# Designing a minibinder for phosphoglycerate mutase

The target is phosphoglycerate mutase: MSEQKIVLVRHGQTEWNKAGRLHGRSDLPMNDTGVRQAQQLAIDLSMQGPWAAVYSSPLFRALQTAQIIANGIGTRALYENPELMEQDFGDWEGKLVGHPADEQRQLNIASGETEQHLVERAVNALFKICQQHPGENVLVVSHGALISSVLSALTEEADPRVAIGTYRELDSQLLINYVSREPLWH

The starting binder is: MKKFEGQTEYIERKGRNLKILVSDGVAYAFDRDTGFIVEFDLEKDGDFETFEDIADKAVELIEKLE

Structure prediction before any mutation:
């Protein structure tokens, strides 16, 4: 059987992305630019299937992106997974910041969620999603810091960033290899 | 209009499990069972005193999509 691919989608633009403000768990919709980005994602991804399902963070900017993609690829298999939520940034949410990945290191001691916990929950969720769809490709709509942290943990890439309204492909074998080597529940 | 601003609610209404977000005077409602999303303006599209009022409008709009 062919390799299984996970496509990690960063949601489309919000007003806070445009303003340079850190989201975390704060719940915001996409702006008009974000909707257009999601529509383009849907076109691009419709040409690459088949897709077994679309999984999404429950945060509204991700749900909107996922729903637009699901409609565009012609599926009603859209599922929420709260383990796909952005890093909890605690008291820093709404503040003017640099790239979320750069801020993760500075916030690990402060309030909110550690990068280690983020990676553990995200990798565990992705692993379970892959097991639900053996040999089938899946779409996962999530957030900048989550995607960057997963790619950093699973690959040799030095600075794995994902642009707003774009995606990164991940061979599920990398995920399986990681889970086999690392204790995720510490 | 700031009465609901920034609030997120999970509410069951008329047999639907909804997630509702209010942002910038707009209600966004996600039907968690079907994946439909609707949005409406809280000042222009009705008279909303409670989240149940918002949820009732969301159900009305979702039913039009079905």
């Amino acid at each position: 059987m062919s390799e299984q691919k996970i496509v990690l989608v960063r949601h489309g633009q919000t007003e806070w992305n445009k303003a340079g403000r850190l989201h975390g768990r704060s719940d915001l919709p996409m702006n008009d630019t974000g909707v257009r980005q999601a529509q383009q994602l849907a076109i691009d991804l419709s040409m690459q299937g088949p897709w077994a399902a679309v999984y999404s963070s429950p945060l509204f900017r991700a749900l909107q992106t996922a729903q637009i993609i699901a409609n565009g690829i012609g599926t009603r298999a859209l599922y929420e997974n709260p383990e796909l939520m952005e890093q909890d940034f605690g008291d820093w949410e709404g503040k003017l910041v640099g790239h979320p990945a750069d801020e993760q290191r500075q916030l690990n001691i402060a309030s909110g969620e550690t990068e280690q916990h983020l990676v553990e929950r995200a990798v565990n969720a992705l692993f379970k999603i892959c097991q639900q769809h053996p040999g089938e490709n899946v779409l996962v709509v999530s957030h900048g810091a989550l995607i960057s942290s997963v790619l950093s943990a699973l690959t040799e890439e030095a600075d794995p960033r994902v642009a707003i309204g774009t995606y990164r492909e991940l061979d599920s074998q990398l995920l399986i290899n990681y889970v086999s080597r690392e204790p995720l529940w510490h | 209009m700031k009465k609901f601003e920034g609030q997120t609610e999970y509410i069951e209404r008329k047999g639907r499990n909804l997630k509702i977000l209010v942002s910038d005077g707009v209600a966004y409602a996600f039907d968690r069972d079907t994946g439909f999303i609707v949005e409406f303006d809280l000042e222009k599209d009705g008279d909303f005193e409670t989240f149940e009022d918002i949820a009732d409008k969301a159900v009305e709009l979702i039913e039009k999509l079905e």

All structures and binding effects described here are computed, and none has been measured.

## S23→Y

What happens when S23, on the binder's second strand, becomes tyrosine?

Result: Predicted affinity is much higher. Serine touches only P29 in a target loop, whereas tyrosine also lies against neighboring L28. The ring probably helps by covering more of this nonpolar surface. This becomes the working design.

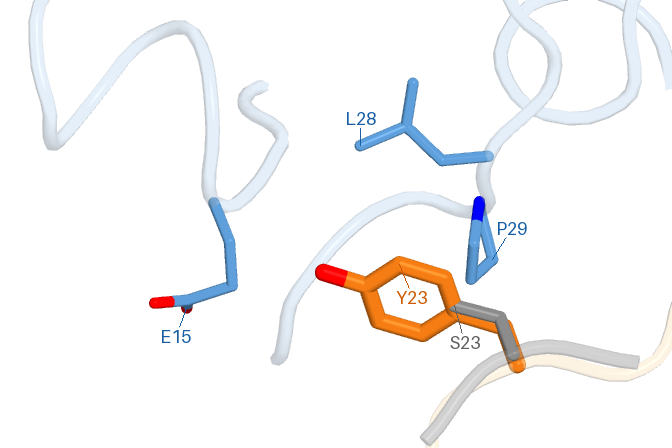
S23→Y near target E15, L28 and P29, with the old side chain gray, the new one orange and target residues blue. The close-ups each come from a single predicted structure, whose polar contacts are dashed; a bond that most other predictions lack is treated as absent in the text.

## A29→L

How does leucine compare with alanine at position 29, on the binder's third strand?

Result: The design is less likely to bind, by the model. Both side chains only graze target F60, so the extra bulk adds no contact. The contacts do not explain the decline, and A29 stays.

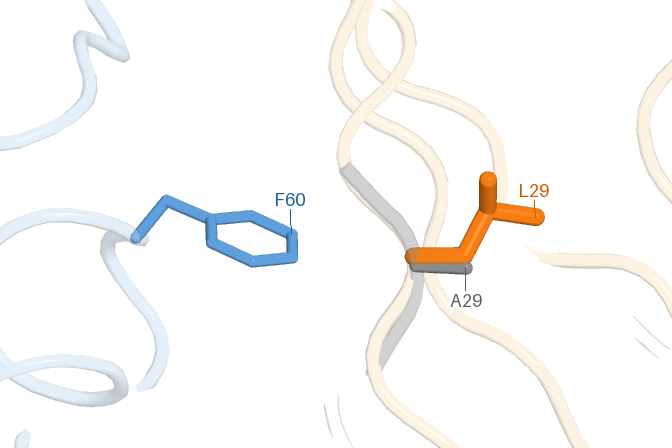
A29→L beside target F60.

## Y23→I + I37→T

What follows from isoleucine at 23 together with threonine at 37, on the binder's fourth strand?

Result: Predicted affinity is far lower, and the model cannot place the binder reliably. In the working design, Y23 covers target L28 and P29, while I37 rests on F60, Q64 and Q67 of a target helix. Both replacements are smaller and may cover these surfaces poorly, but their effects cannot be separated. Neither is kept.

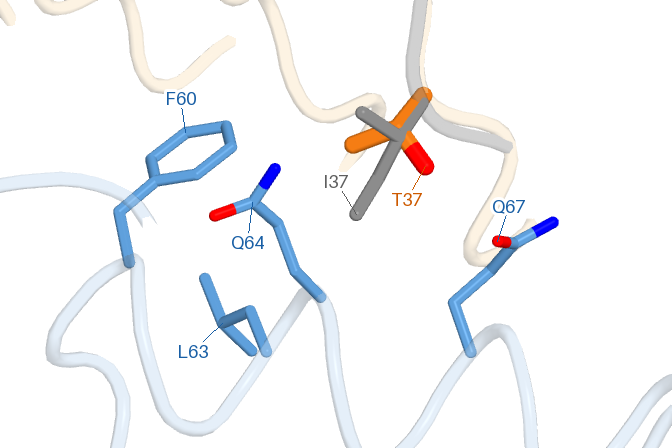
I37→T, laid onto the earlier design's pose, with target F60, L63, Q64 and Q67.

## V26→I + G35→H

What do isoleucine on the binder's third strand and histidine on its fourth do together?

Result: By the model, this design is much more likely to bind. G35 only brushes target Q67 and L78, but H35 packs against L78 and hydrogen-bonds to its backbone. Position 26 has no lasting target contact with either residue. Histidine is therefore the likelier cause, though it is not tested alone. Both substitutions enter the working design.

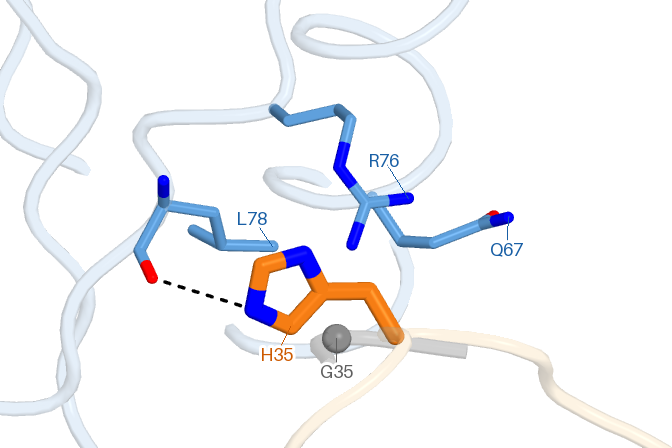
G35→H with target Q67, R76 and L78.

## D47→N

Does removing the negative charge at D47, in a binder loop, matter?

Result: Predicted affinity is essentially unchanged. Neither aspartate nor asparagine makes steady contact with the target, which probably explains the indifference. The working design keeps D47.

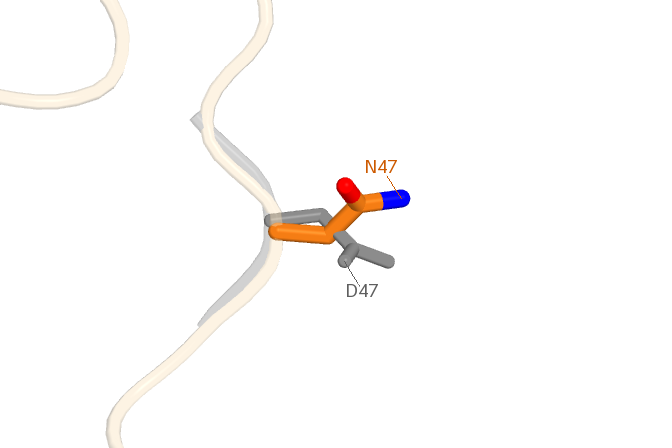
D47→N, with no target residue close enough to draw.

## L21→V + Y23→E

How does the binder fare with valine and glutamate at these second-strand positions?

Result: It is about as likely to bind as before, by the model. Both positions lose touch with target L28, although V21 still meets D27, P29 and F60, and E23 still meets P29. Elsewhere, binder T8 gains packing on target D27 and binder I37 loses it on F60.

The new packing may offset the losses. Either way, L28 contact appears dispensable here, so it may not fully explain the earlier gain from tyrosine. The pair is not adopted.

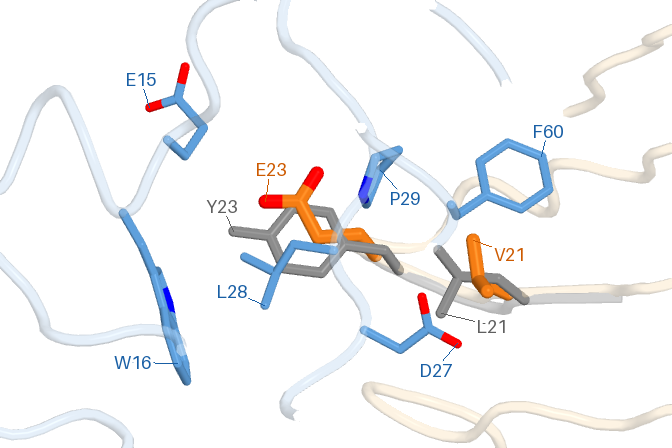
L21→V + Y23→E with target E15, W16, D27, L28, P29 and F60.

## A29→K + F30→W

What is the effect of lysine and tryptophan side by side on the binder's third strand?

Result: Predicted affinity falls sharply, and no dependable binding pose emerges. In the working design, F30 sits against the target's hydrophobic F60 and L63, with A29 at the fringe of F60. A larger ring might fit awkwardly, or lysine might disturb the binder itself. The pair cannot tell these apart and is dropped.

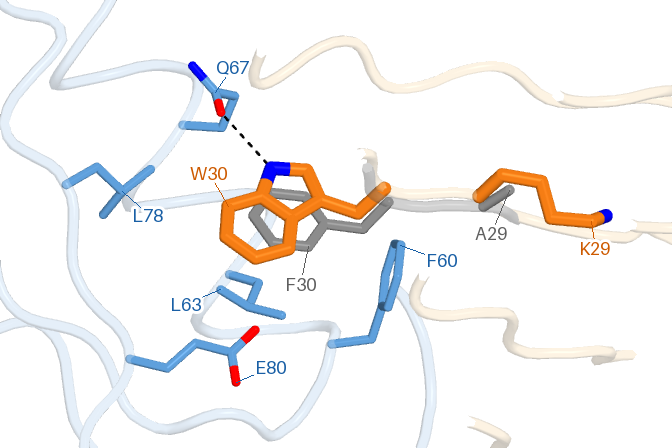
A29→K + F30→W with target F60, L63, Q67, L78 and E80.

## E9→K

What does reversing the charge at position 9, on the binder's first strand, do?

Result: The model shows no real change in the likelihood of binding. Neither side chain engages the target consistently, so this charge seems to matter little. E9 remains.

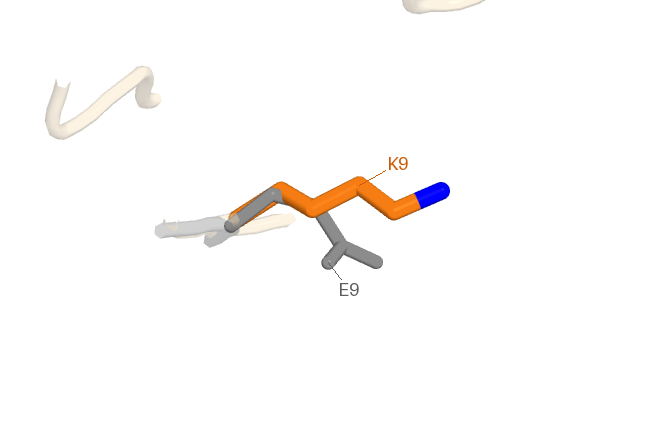
E9→K, with no target residue near enough to show.

## Y28→F + F30→R

What happens when the binder's third strand takes phenylalanine at 28 and arginine at 30?

Result: The design is far less likely to bind, by the model, and its position on the target is uncertain. Beforehand, Y28 lies on target P29 and F60, and F30 on F60 and L63. Phenylalanine preserves the ring at 28, whereas arginine brings charge to a hydrophobic patch. That makes arginine the stronger suspect, though it is not isolated. Both are discarded.

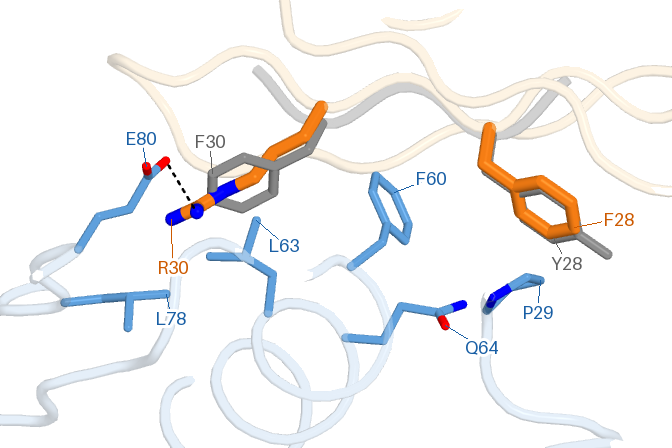
Y28→F + F30→R with target P29, F60, L63, Q64, L78 and E80.

## A29→R + I37→E

How do arginine at binder position 29 and glutamate at 37 affect the design?

Result: Predicted affinity is much lower, with no trustworthy pose to inspect. A29 had only skimmed target F60, while I37 had packed on F60, Q64 and Q67. Glutamate may be a poor replacement for that nonpolar packing, but every design that enlarges A29 so far has also lost ground. Either could be responsible, and the working design stands.

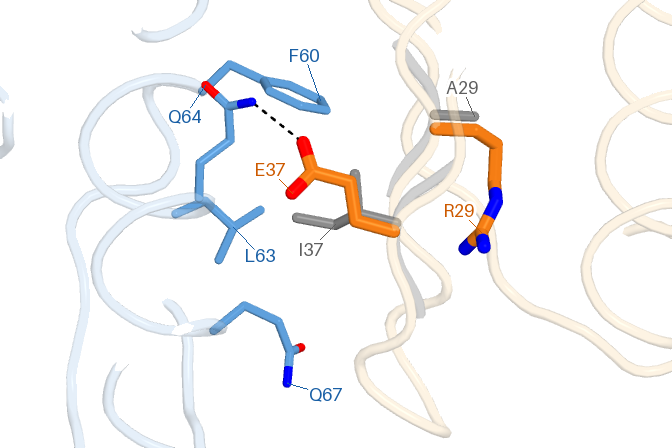
A29→R + I37→E with target F60, L63, Q64 and Q67.

## T8→S

What changes when T8, on the binder's first strand, becomes serine?

Result: Predicted affinity is higher. Serine retains threonine's hydrogen bond to target D27 and also packs against that residue. Elsewhere, binder H35 gains a backbone hydrogen bond to target Q67. Losing the methyl group may let the binder settle slightly differently while keeping a hydroxyl for D27. S8 joins the working design.

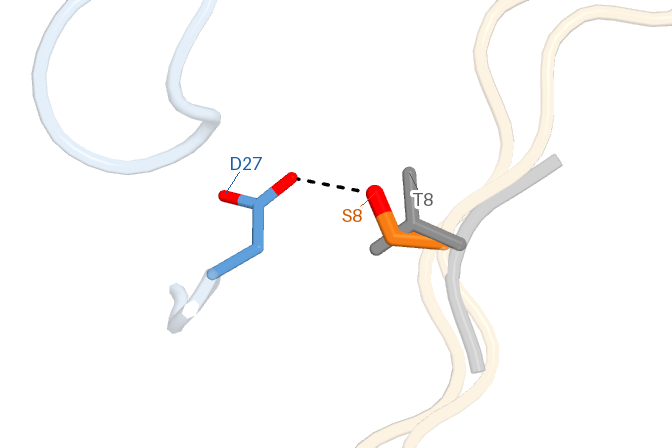
T8→S beside target D27.

## E63→K

Does a charge reversal in the binder's helix make a difference?

Result: Predicted affinity stays about level. Binder position 63 has no persistent target contact as glutamate or lysine, so there is apparently little to gain or lose. The substitution is not carried forward.

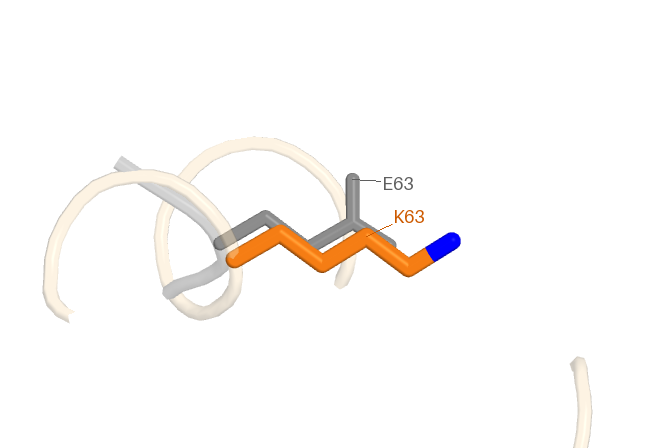
E63→K, with no target residue within drawing range.

## K19→T + F30→W

What comes of threonine at 19, on the binder's second strand, combined with tryptophan at 30?

Result: The model makes binding much less likely. K19 forms a salt bridge with target D27, hydrogen-bonds to the backbone of P58 and packs on F60, while the short, neutral threonine holds no steady contact. W30 still meets F60 and L63. Binder L21 also loses target P29, and binder I37 loses Q64.

Removing lysine is a plausible cause, but tryptophan appears in the earlier A29→K + F30→W decline too and may contribute. K19 and F30 stay.

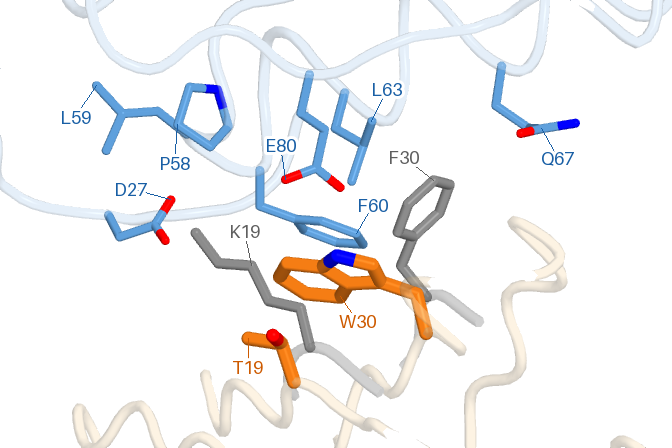
K19→T + F30→W with target D27, P58, L59, F60, L63, Q67 and E80.

## I37→R

How does arginine alone perform at binder position 37?

Result: Predicted affinity drops steeply. I37 packs on target Q64 and Q67, whereas arginine contacts Q67, adding a hydrogen bond, but leaves Q64. Compact nonpolar packing seems to be worth more here than the new bond, consistent with the paired designs containing threonine or glutamate at 37. Isoleucine is retained.

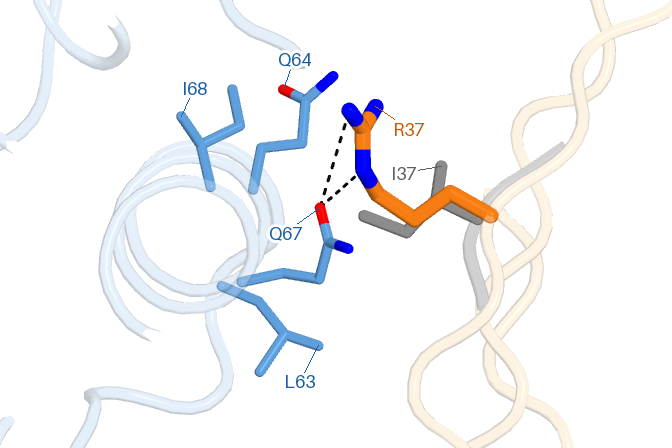
I37→R with target L63, Q64, Q67 and I68.

## R32→K + H35→E

What happens with lysine at 32, in a binder loop, and glutamate at 35?

Result: This design is less likely to bind, by the model. R32's salt bridge with target E80 gives way to a faint contact from lysine. E35 keeps the backbone hydrogen bond to Q67 and the packing on L78, and it gains packing and a salt bridge with target R76, but the hydrogen bond to L78's backbone disappears. Binder Y10 adds a hydrogen bond to E80, and binder D33 a backbone hydrogen bond to R76.

The new interactions apparently fail to repay the lost ones, though neither substitution can be singled out. The pair is set aside.

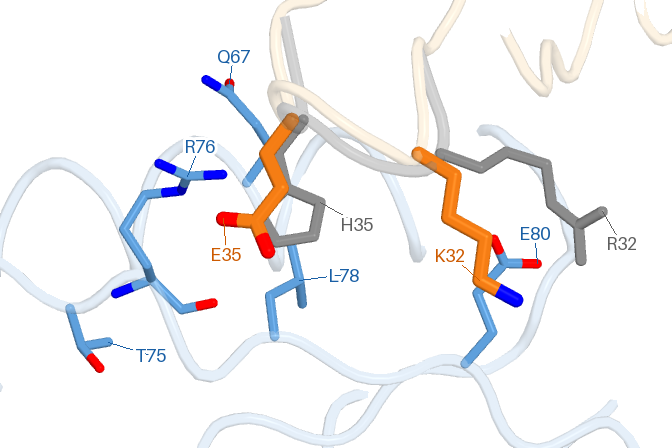
R32→K + H35→E with target Q67, T75, R76, L78 and E80.

## K19→E

What does glutamate do in place of the binder's K19?

Result: Predicted affinity is far lower. Lysine's interactions with target D27, P58 and F60 vanish, and a negative charge now sits near the target's acidic D27 and E80. Lost attraction and added repulsion probably both contribute. The working design keeps K19.

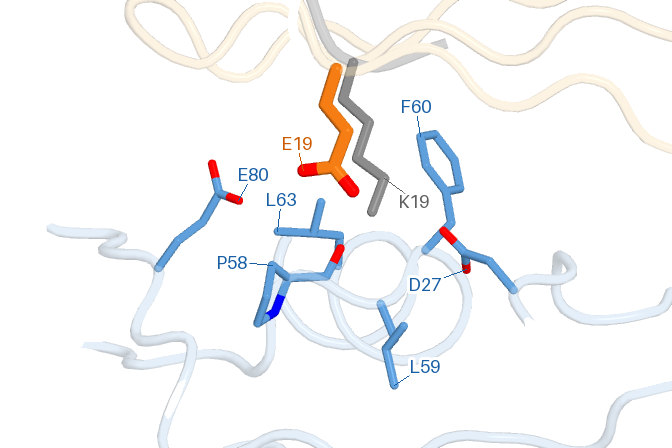
K19→E with target D27, P58, L59, F60, L63 and E80.

## The final design

The best design overall carries T8→S + S23→Y + V26→I + G35→H. Its predicted affinity is much higher than the starting binder's, and its interface is modelled with confidence.

Its sequence is: MKKFEGQSEYIERKGRNLKILVYDGIAYAFDRDTHFIVEFDLEKDGDFETFEDIADKAVELIEKLE

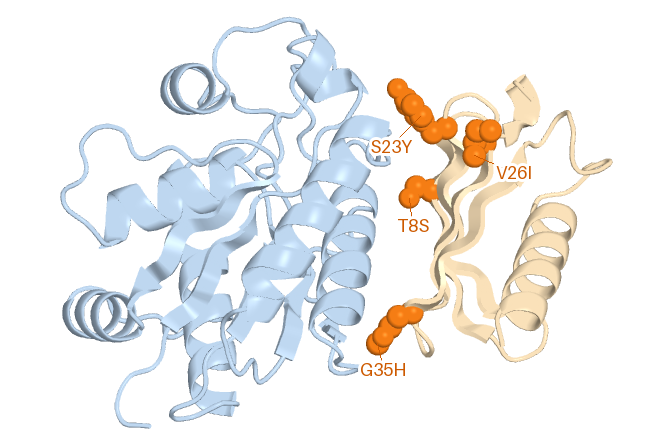
The final complex, with the target pale blue, the binder pale orange and side chains that differ from the start as orange spheres.

## What does this target want from a binder?

The predictions favor nonpolar and aromatic side chains over the target's L28, P29, F60 and L63, supplied by binder L21, Y23, Y28 and F30. Tyrosine far outperforms serine at 23, although L21→V + Y23→E is tolerated. Against target Q64 and Q67, isoleucine is preferred at binder position 37.

Around this patch, the model favors positive charges facing the target's acids: K19 for D27 and, on less direct evidence, R32 for E80. It also favors a small hydroxyl side chain at 8 beside D27 and histidine at 35, introduced alongside I26, to reach L78's backbone.

The predictions argue against a negative charge at 19, arginine at 37 and enlarging A29. Replacing F30, or placing threonine or glutamate at 37, also looks unfavorable, though only in paired substitutions. Charge changes at binder positions 9, 47 and 63 make little predicted difference.